# Side-chain swaps in a nanobody against a DUF2188 protein

The target is a bacterial DUF2188 domain-containing protein.

Target sequence: MSKNIHITPREKGWAVKIEGNQKASKVLPTQQEAIEAGRQKAKDNHSELLIHSKDGKINRRDSFGNDNFPPRG

Starting nanobody, numbered sequentially along the chain: QVQLVESGGGMVQPGGSLRLSCAASGFTGRVNFDSWVRRAPGKGPEWVSVISYDGSFISYADSVEGRFTISRDNAKNTLYLQMNSLKPEDTALYYCARMERGGRDSSQYWGQGTQVTVSS

The two are predicted to dock like this:
Amino acid sequence: MSKNIHITPREKGWAVKIEGNQKASKVLPTQQEAIEAGRQKAKDNHSELLIHSKDGKINRRDSFGNDNFPPRG
Amino acid sequence: QVQLVESGGGMVQPGGSLRLSCAASGFTGRVNFDSWVRRAPGKGPEWVSVISYDGSFISYADSVEGRFTISRDNAKNTLYLQMNSLKPEDTALYYCARMERGGRDSSQYWGQGTQVTVSS
């Protein structure tokens, strides 16, 4: 199974982490930058993106294709 | 019918340790993630740590990393938080939360919390 991508808060910035790895792949200054990097990684892995808020809520986004099957047109 | 019950809180001196437990019952779905979240007096919720069902993903807030350890016992459907080197800043009501697989944010469940007080 492909490994999911997690966006987690850091004291300074936001980490992009791959399931199974202890270290973040990247730490980026803003949540949106981390989400964009994580989104591309999840697409490449055919996996989901999980976005963790500072208050503990988790938003699951599957590989950004589940909402619109043919979005370009 | 689903229930998350925290226990193990109490009063402890700075530098001390506590182990929190969160017993889950009534859940029929698969666990995706379990988390610890805390609320200090007068503050909003603050994420502490998260663990996936199989342990392949674990993460901690920077303020607790190196001092706290999250774990689960899947056979007992129980989540743990080992808290070492406690500081007065760790004083808070600690909640466990569960996200079931296949759900979205609306399927996260919360317990009622257990109080941790760190004071000299």
């Amino acid at each position: 199974m492909s490994k999911n991508i997690h966006i987690t808060p850091r004291e300074k910035g936001w980490a992009v982490k791959i399931e199974g790895n202890q270290k973040a792949s990247k730490v980026l200054p803003t949540q949106q930058e981390a989400i964009e990097a994580g989104r591309q990684k999840a697409k490449d892995n055919h996996s989901e993106l999980l976005i963790h808020s500072k208050d503990g809520k988790i938003n699951r986004r599957d590989s950004f294709g589940n909402d619109n099957f043919p979005p370009r047109g | 019918q689903v229930q998350l019950v925290e226990s193990g809180g109490g009063m402890v001196q700075p530098g001390g340790s506590l182990r929190l437990s969160c017993a889950a019952s009534g859940f029929t779905g698969r666990v995706n993630f379990d988390s610890w979240v805390r609320r200090a007096p007068g503050k909003g919720p603050e994420w502490v740590s998260v663990i996936s069902y199989d342990g392949s993903f674990i993460s901690y807030a920077d303020s607790v990393e190196g001092r706290f350890t999250i774990s689960r016992d899947n056979a007992k459907n129980t989540l743990y938080l080992q808290m070492n080197s406690l500081k007065p800043e760790d004083t808070a009501l600690y909640y466990c939360a569960r996200m079931e697989r296949g759900g979205r944010d609306s399927s996260q469940y919360w317990g009622q919390g257990t109080q941790v007080t760190v004071s000299s």

All structures and outcomes here are computed predictions, and none has been checked by experiment.

## Round 1: R30N, M99H, Q108R

The starting nanobody is the first reference. Its Arg30 has no steady contact, while in CDR3 Met99 rests on target Ile58 and Arg60, and Gln108 hydrogen-bonds to the target backbone at Gly56 and Ile58.

The variant is a poorer predicted binder. His99 keeps only target Ile58, and Arg108 loses the backbone bonds, a plausible cause.

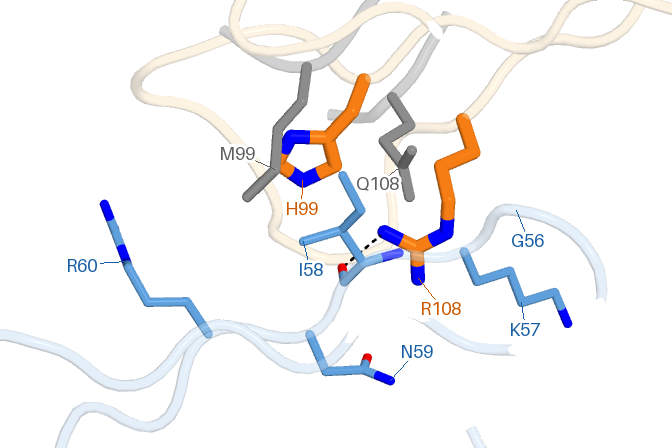
M99H and Q108R beside target Gly56 to Arg60, with old side chains gray, new ones orange and target residues blue. Only one of the repeated predictions is pictured each time, with dashes for its possible hydrogen bonds; the description keeps to bonds found in a majority of the models.

## Round 2: S56T, Q108W

In CDR2, Ser56 pairs backbone to backbone with target Gly20, and Gln108 bonds to the target's Gly56–Ile58 strand.

Predicted affinity is far lower, and the model finds no reliable pose. Tryptophan may be too bulky for the strand edge, though threonine could also contribute.

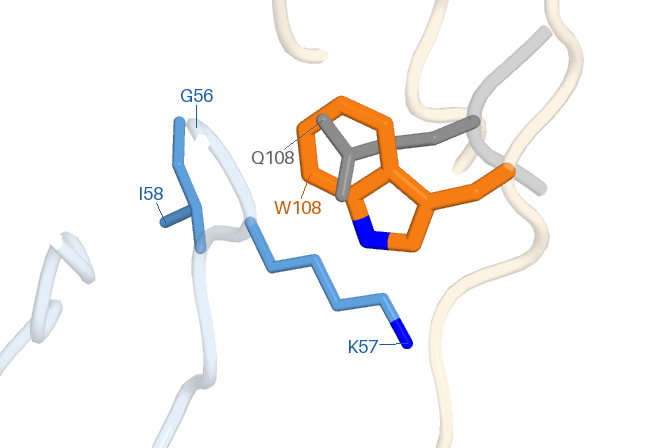
Q108W with target Gly56, Lys57 and Ile58.

## Round 3: N32G, D105N

Binder Asn32 hydrogen-bonds to target Arg60, and binder Asp105 grazes target Asn59 and Arg60.

The pair is predicted to be harmless but brings no gain, so the reference stands. Neither new residue holds a contact, suggesting that the Asn32 bond is dispensable.

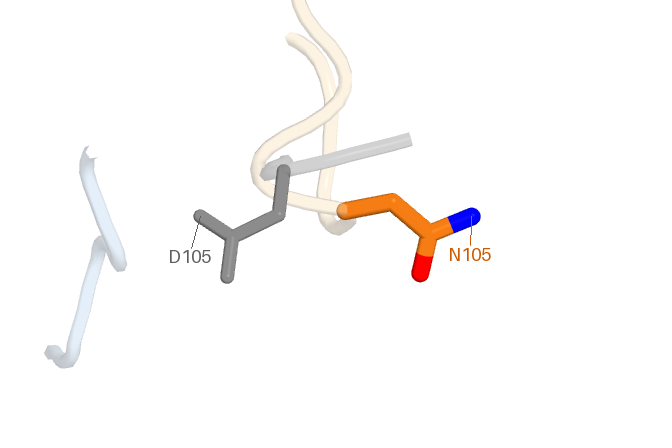
D105N, with the old binder laid onto the new pose.

## Round 4: F57N, Q108L

The ring of binder Phe57 lies against target His6, Thr8 and Lys17, while binder Gln108 holds the strand edge.

This variant is predicted to bind far worse and cannot be placed with confidence. Removing both an aromatic surface and a hydrogen-bonding amide probably leaves too little to anchor it.

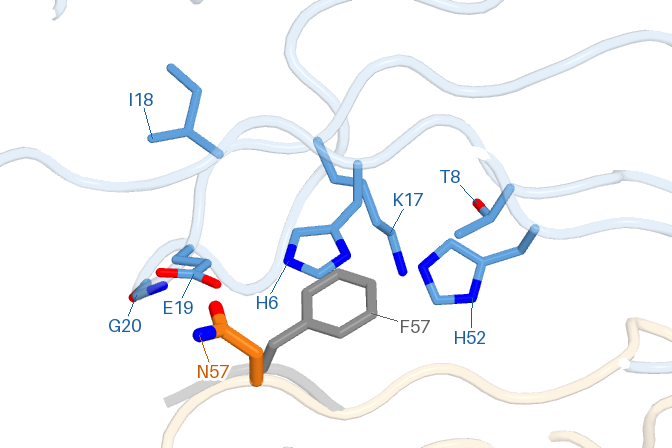
F57N laid onto the earlier pose, near target His6, Thr8, Lys17 and His52.

## Round 5: F57Y, R101S

Binder Phe57 covers target His6, Thr8 and Lys17, whereas binder Arg101 only brushes target Arg60.

The swaps are predicted to be very harmful, and no dependable pose emerges. There may be no room for the added hydroxyl, but losing the arginine could matter too.

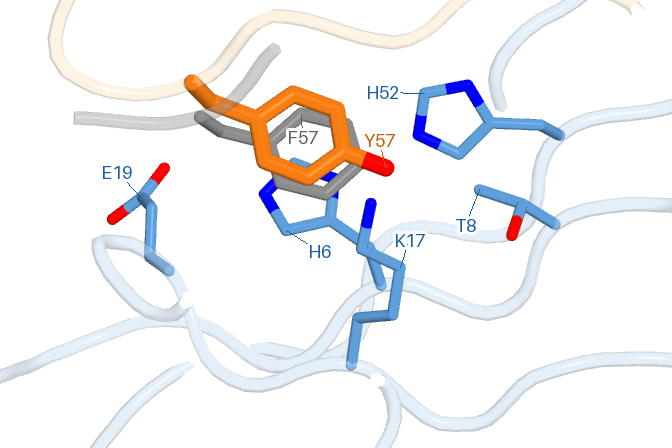
F57Y among target His6, Thr8, Lys17, Glu19 and His52.

## Round 6: I58Y, M99F, G102R

Binder Met99 sits on target Ile58 and Arg60. The binder's own Ile58 and Gly102 just reach target Lys17 and Arg60, respectively.

The result is a better predicted binder and becomes the reference. Tyr58 bonds through its backbone to target Lys17, Phe99 rests on target Ile58, and Arg102 has no steady partner. Binder Arg101 also settles against target Arg60. A rigid ring probably suits the hydrophobic isoleucine, although the swaps cannot be credited separately.

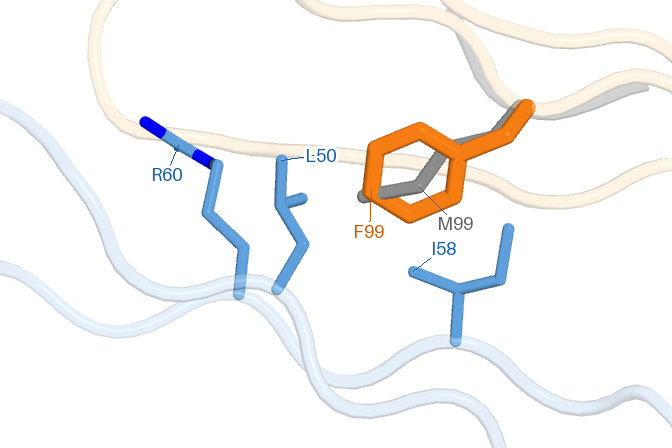
M99F beside target Leu50, Ile58 and Arg60.

## Round 7: F33Y, S59N

In CDR1, Phe33 contacts target His6, Leu50 and Ile58. Binder Ser59 lightly touches target Thr8 and Lys17.

Predicted affinity is higher, and both swaps enter the reference. Tyr33 lies against target His6, Glu19 and Leu50 and hydrogen-bonds to Asn4 and Glu19. Asn59 bonds to target Thr8 and Lys17. Tyrosine plausibly fits a site where hydrophobic surface borders polar groups, though its share is unknown.

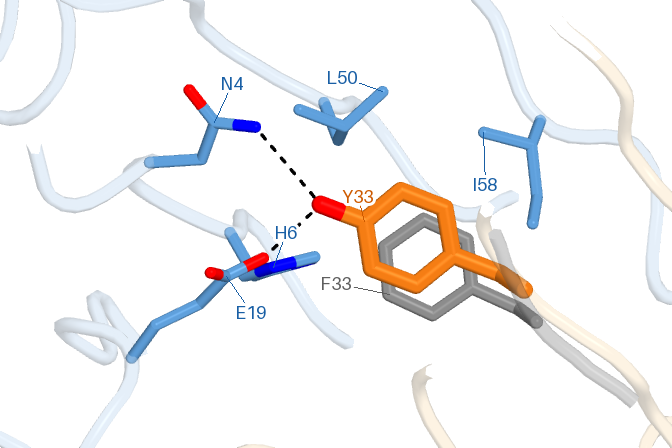
F33Y with target Asn4, His6, Glu19, Leu50 and Ile58.

## Round 8: S106N, Q108L

Binder Ser106 skims target Arg60 and Asn68, and binder Gln108 bonds to the backbone of target Gly56 and Ile58.

The variant is predicted to bind worse. Asn106 stays marginal and Leu108 makes no lasting contact. Leucine's side chain cannot hydrogen-bond, which likely explains the decline.

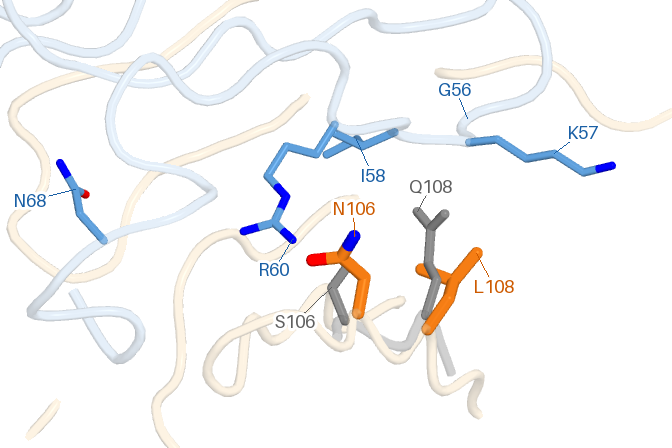
Q108L and S106N near target Gly56, Ile58, Arg60 and Asn68.

## Round 9: F99N, R101E, Q108R

Binder Phe99 covers target Leu50 and Ile58. Binder Arg101 forms a salt bridge with target Glu48 while lying against the like-charged Arg60, and binder Gln108 holds the strand.

Together the swaps are predicted to be very harmful. Glu101 bridges to target Arg60, but Asn99 hardly reaches target Ile58, and Arg108 bonds only to target Gly56. The new charge pair apparently cannot repay the lost packing and bonds.

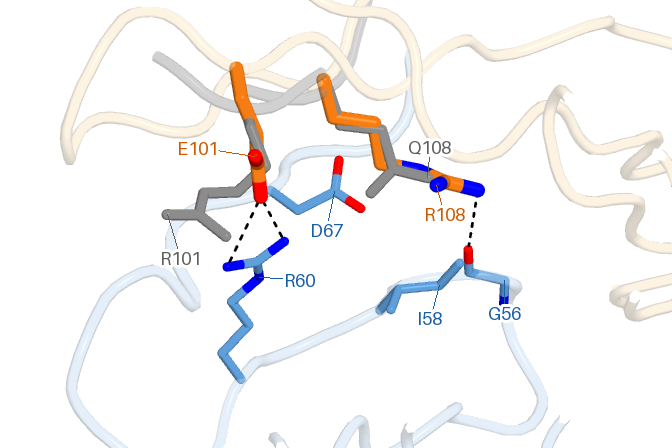
Q108R and R101E near target Gly56, Ile58, Arg60 and Asp67, with the old binder laid onto the new pose.

## Round 10: Y33Q, S56Y, N59Y

Binder Tyr33 bonds to target Asn4 and Glu19, Ser56 to the backbone of target Gly20, and Asn59 to target Thr8 and Lys17.

This is a far poorer predicted binder, with no trustworthy pose. Losing the ring at 33 and crowding CDR2 are both possible causes.

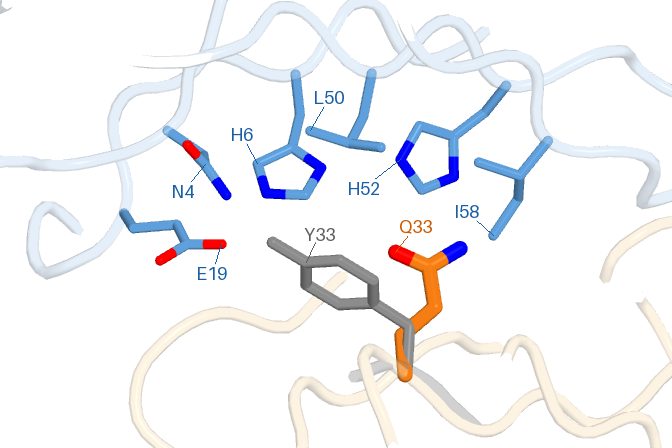
Y33Q laid onto the earlier pose, among target Asn4, His6, Glu19 and Leu50.

## Round 11: V50Y, N59V

Binder Val50 touches target His52, and binder Asn59 bonds to target Thr8 and Lys17.

Predicted affinity is much lower. Tyr50 reaches target His52 and Ile58, binder Phe57 loses its contact with that histidine, and Val59 makes no hydrogen bonds. The large ring may crowd a space suited to valine.

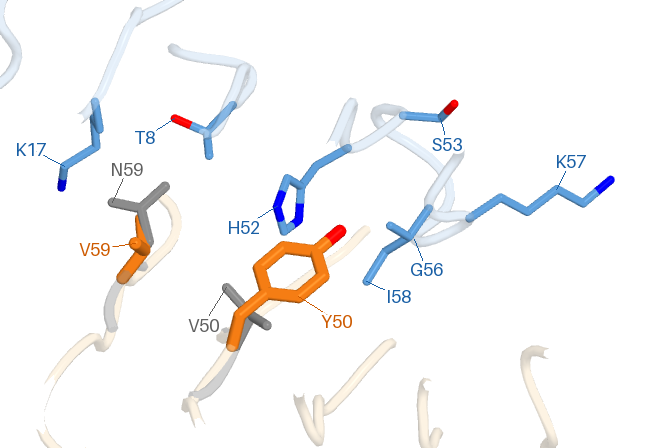
V50Y and N59V with target Thr8, Lys17, His52 and Ile58.

## Round 12: Y58L, N59L, Q108S

Binder Tyr58 bonds to target Lys17 and Gln22 and leans on the latter. Binder Asn59 bonds to target Thr8 and Lys17, and Gln108 to the target's strand edge.

The variant is predicted to bind far worse. The pose shifts, Leu58 and Ser108 lose steady contact, and Leu59 merely rests on target Lys17. The missing hydrogen bonds probably helped to position the nanobody.

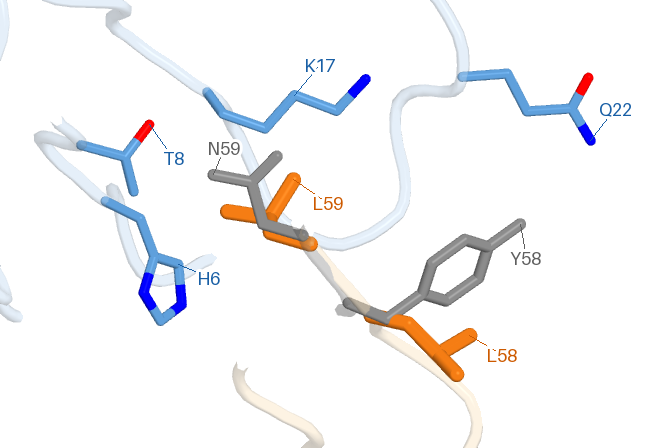
N59L and Y58L near target His6, Thr8, Lys17 and Gln22.

## Round 13: V50Y, Y58F

Binder Val50 meets target His52, while binder Tyr58 engages target Lys17 and Gln22.

A much poorer predicted binder results. Tyr50 presses on target His6, Thr8 and His52, Phe58 has no steady contact, and binder Ser56 loses its backbone bond. Crowding at 50, the missing hydroxyl at 58, or both may unseat CDR2.

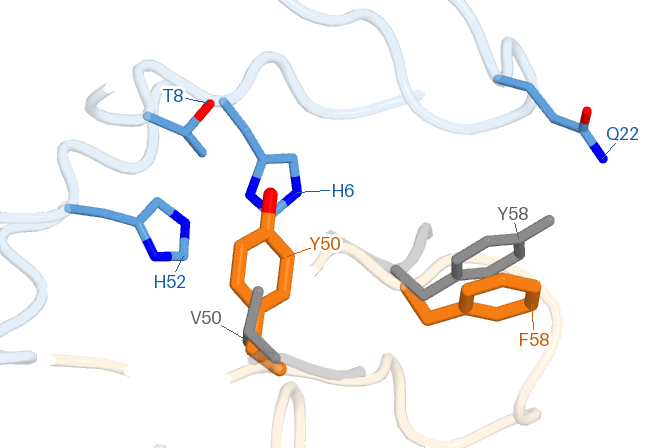
V50Y and Y58F with target His6, Thr8, Gln22 and His52.

## Round 14: N59Y, R101H

Binder Asn59 bonds to target Thr8 and Lys17, and binder Arg101 pairs with target Glu48.

These swaps are predicted to be very harmful. Tyr59 contacts target Thr8 and Lys17 and bonds to Pro9 and Arg10, gains that do not explain the result. His101 loses the salt bridge, which may be the greater cost.

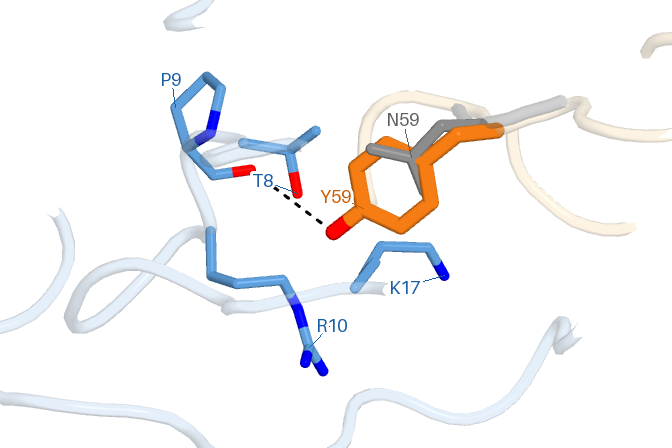
N59Y beside target Thr8, Pro9, Arg10 and Lys17.

## Round 15: F57N, D105S, S106T

Binder Phe57 nestles among target His6, Lys17, Glu19 and His52. In CDR3, Asp105 touches target Arg72, and Ser106 grazes target Arg60 and Asn68.

Predicted affinity is far lower, and the pose is uncertain. Round 4 shares F57N and ends the same way, which points toward the lost ring without isolating it.

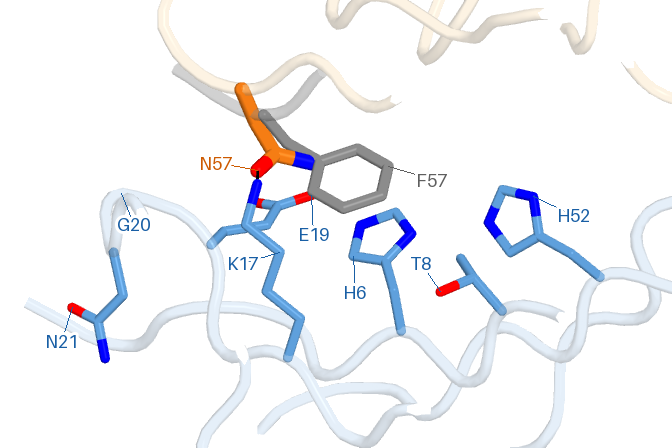
F57N among target His6, Lys17, Glu19 and His52.

## Round 16: N59S, S106D

Binder Asn59 bonds to target Thr8 and Lys17, while binder Ser106 sits at the fringe of target Arg60 and Asn68.

The pair is predicted to be helpful, and the variant becomes the reference. Ser59 gives up those bonds, but Asp106 forms a salt bridge with target Arg60. Charge pairing is the likely gain, and the Asn59 bonds appear unnecessary.

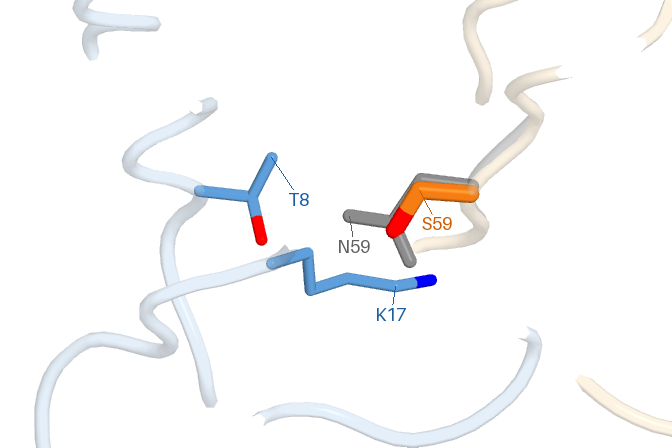
N59S with target Thr8 and Lys17.

## Round 17: F99V, D105S

Binder Phe99 spans target Leu50 and Ile58, and binder Asp105 now only brushes target Arg60.

The variant is predicted to bind worse. Ser105 remains peripheral, and Val99 keeps target Ile58 but loses Leu50. Valine is probably too short to cover the patch.

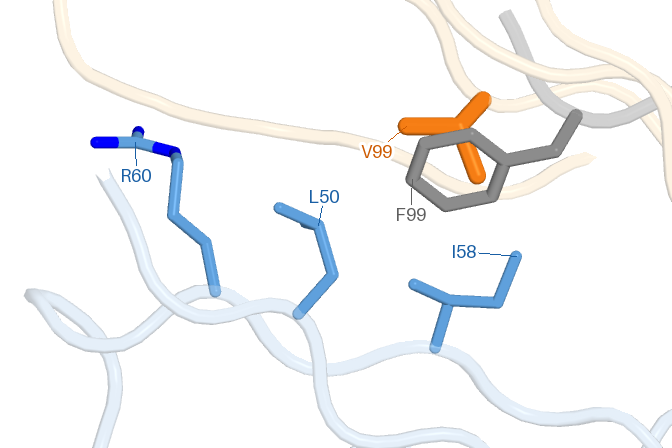
F99V beside target Leu50, Ile58 and Arg60.

## Round 18: S35Y, D105F, Q108Y

Binder Ser35 and Asp105 graze target Ile58 and Arg60, respectively, and binder Gln108 bonds to target Gly56 and Ile58.

This is a far poorer predicted binder. Tyr35 and Tyr108 both press on target Ile58, the bond to Gly56 disappears, and Phe105 finds no partner. The added bulk may spoil the fit along the strand.

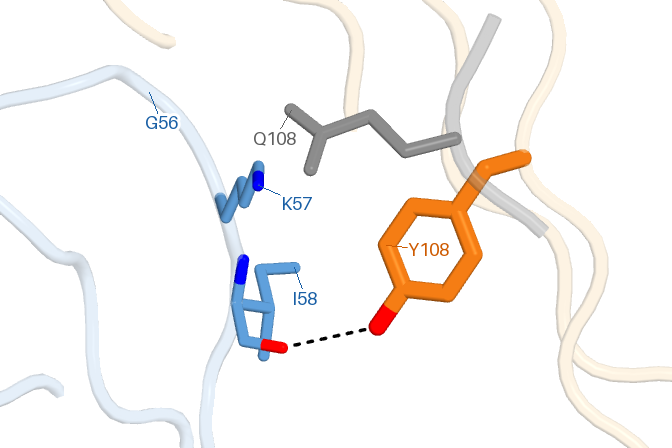
Q108Y with target Gly56, Lys57 and Ile58.

## Round 19: D106S, Q108R

Binder Asp106 pairs with target Arg60, and binder Gln108 bridges the backbone of target Gly56 and Ile58.

Predicted affinity is much lower. Ser106 loses the salt bridge, and Arg108 bonds only to target Gly56. Both changes probably loosen the hold of CDR3.

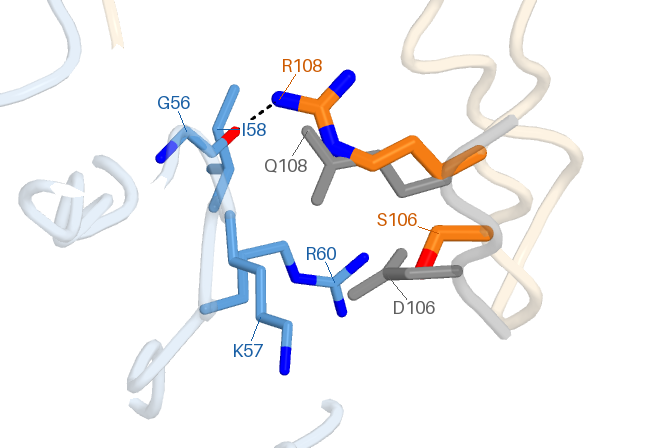
Q108R and D106S near target Gly56, Ile58 and Arg60.

## What the predictions favor

The best design comes from round 16. It carries F33Y, I58Y, M99F, G102R and S106D and is a far better predicted binder than the start.

Final sequence: QVQLVESGGGMVQPGGSLRLSCAASGFTGRVNYDSWVRRAPGKGPEWVSVISYDGSFYSYADSVEGRFTISRDNAKNTLYLQMNSLKPEDTALYYCARFERRGRDDSQYWGQGTQVTVSS

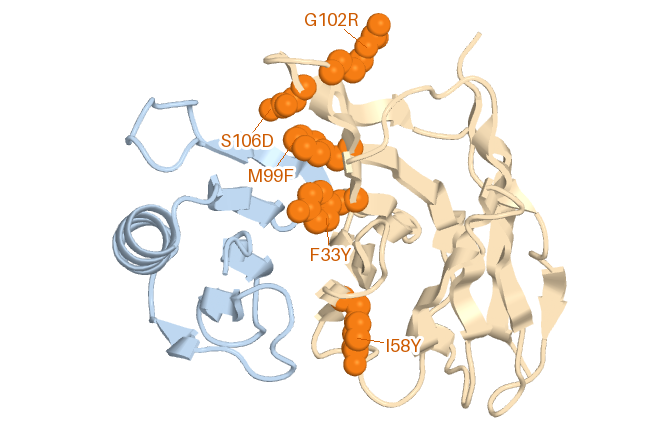
The final complex, with the target pale blue, the binder pale orange and side chains that differ from the start as orange spheres.

Because swaps come in groups, preferences at single positions are inferences. The predictions favor aromatic rings at binder positions 57 and 99, with Phe57 against target His6, Lys17 and Glu19, and Phe99 over target Leu50 and Ile58. They favor tyrosine where a hydroxyl has partners, with Tyr33 reaching target Asn4 and Glu19, and Tyr58 reaching target Gln22.

In CDR3 they favor complementary charges, Arg101 for target Glu48 and Asp106 for target Arg60, along with Gln108, whose amide can both donate to and accept from the target backbone. The untested binder residues Pro45, Trp47, Asp62 and Arg104 add further contacts.

The predictions also favor keeping binder Val50, Ser56 and Ser59 small. Every variant that puts tyrosine at one of these positions, or replaces Phe57 or Gln108, is predicted to bind worse, even when it gains new contacts.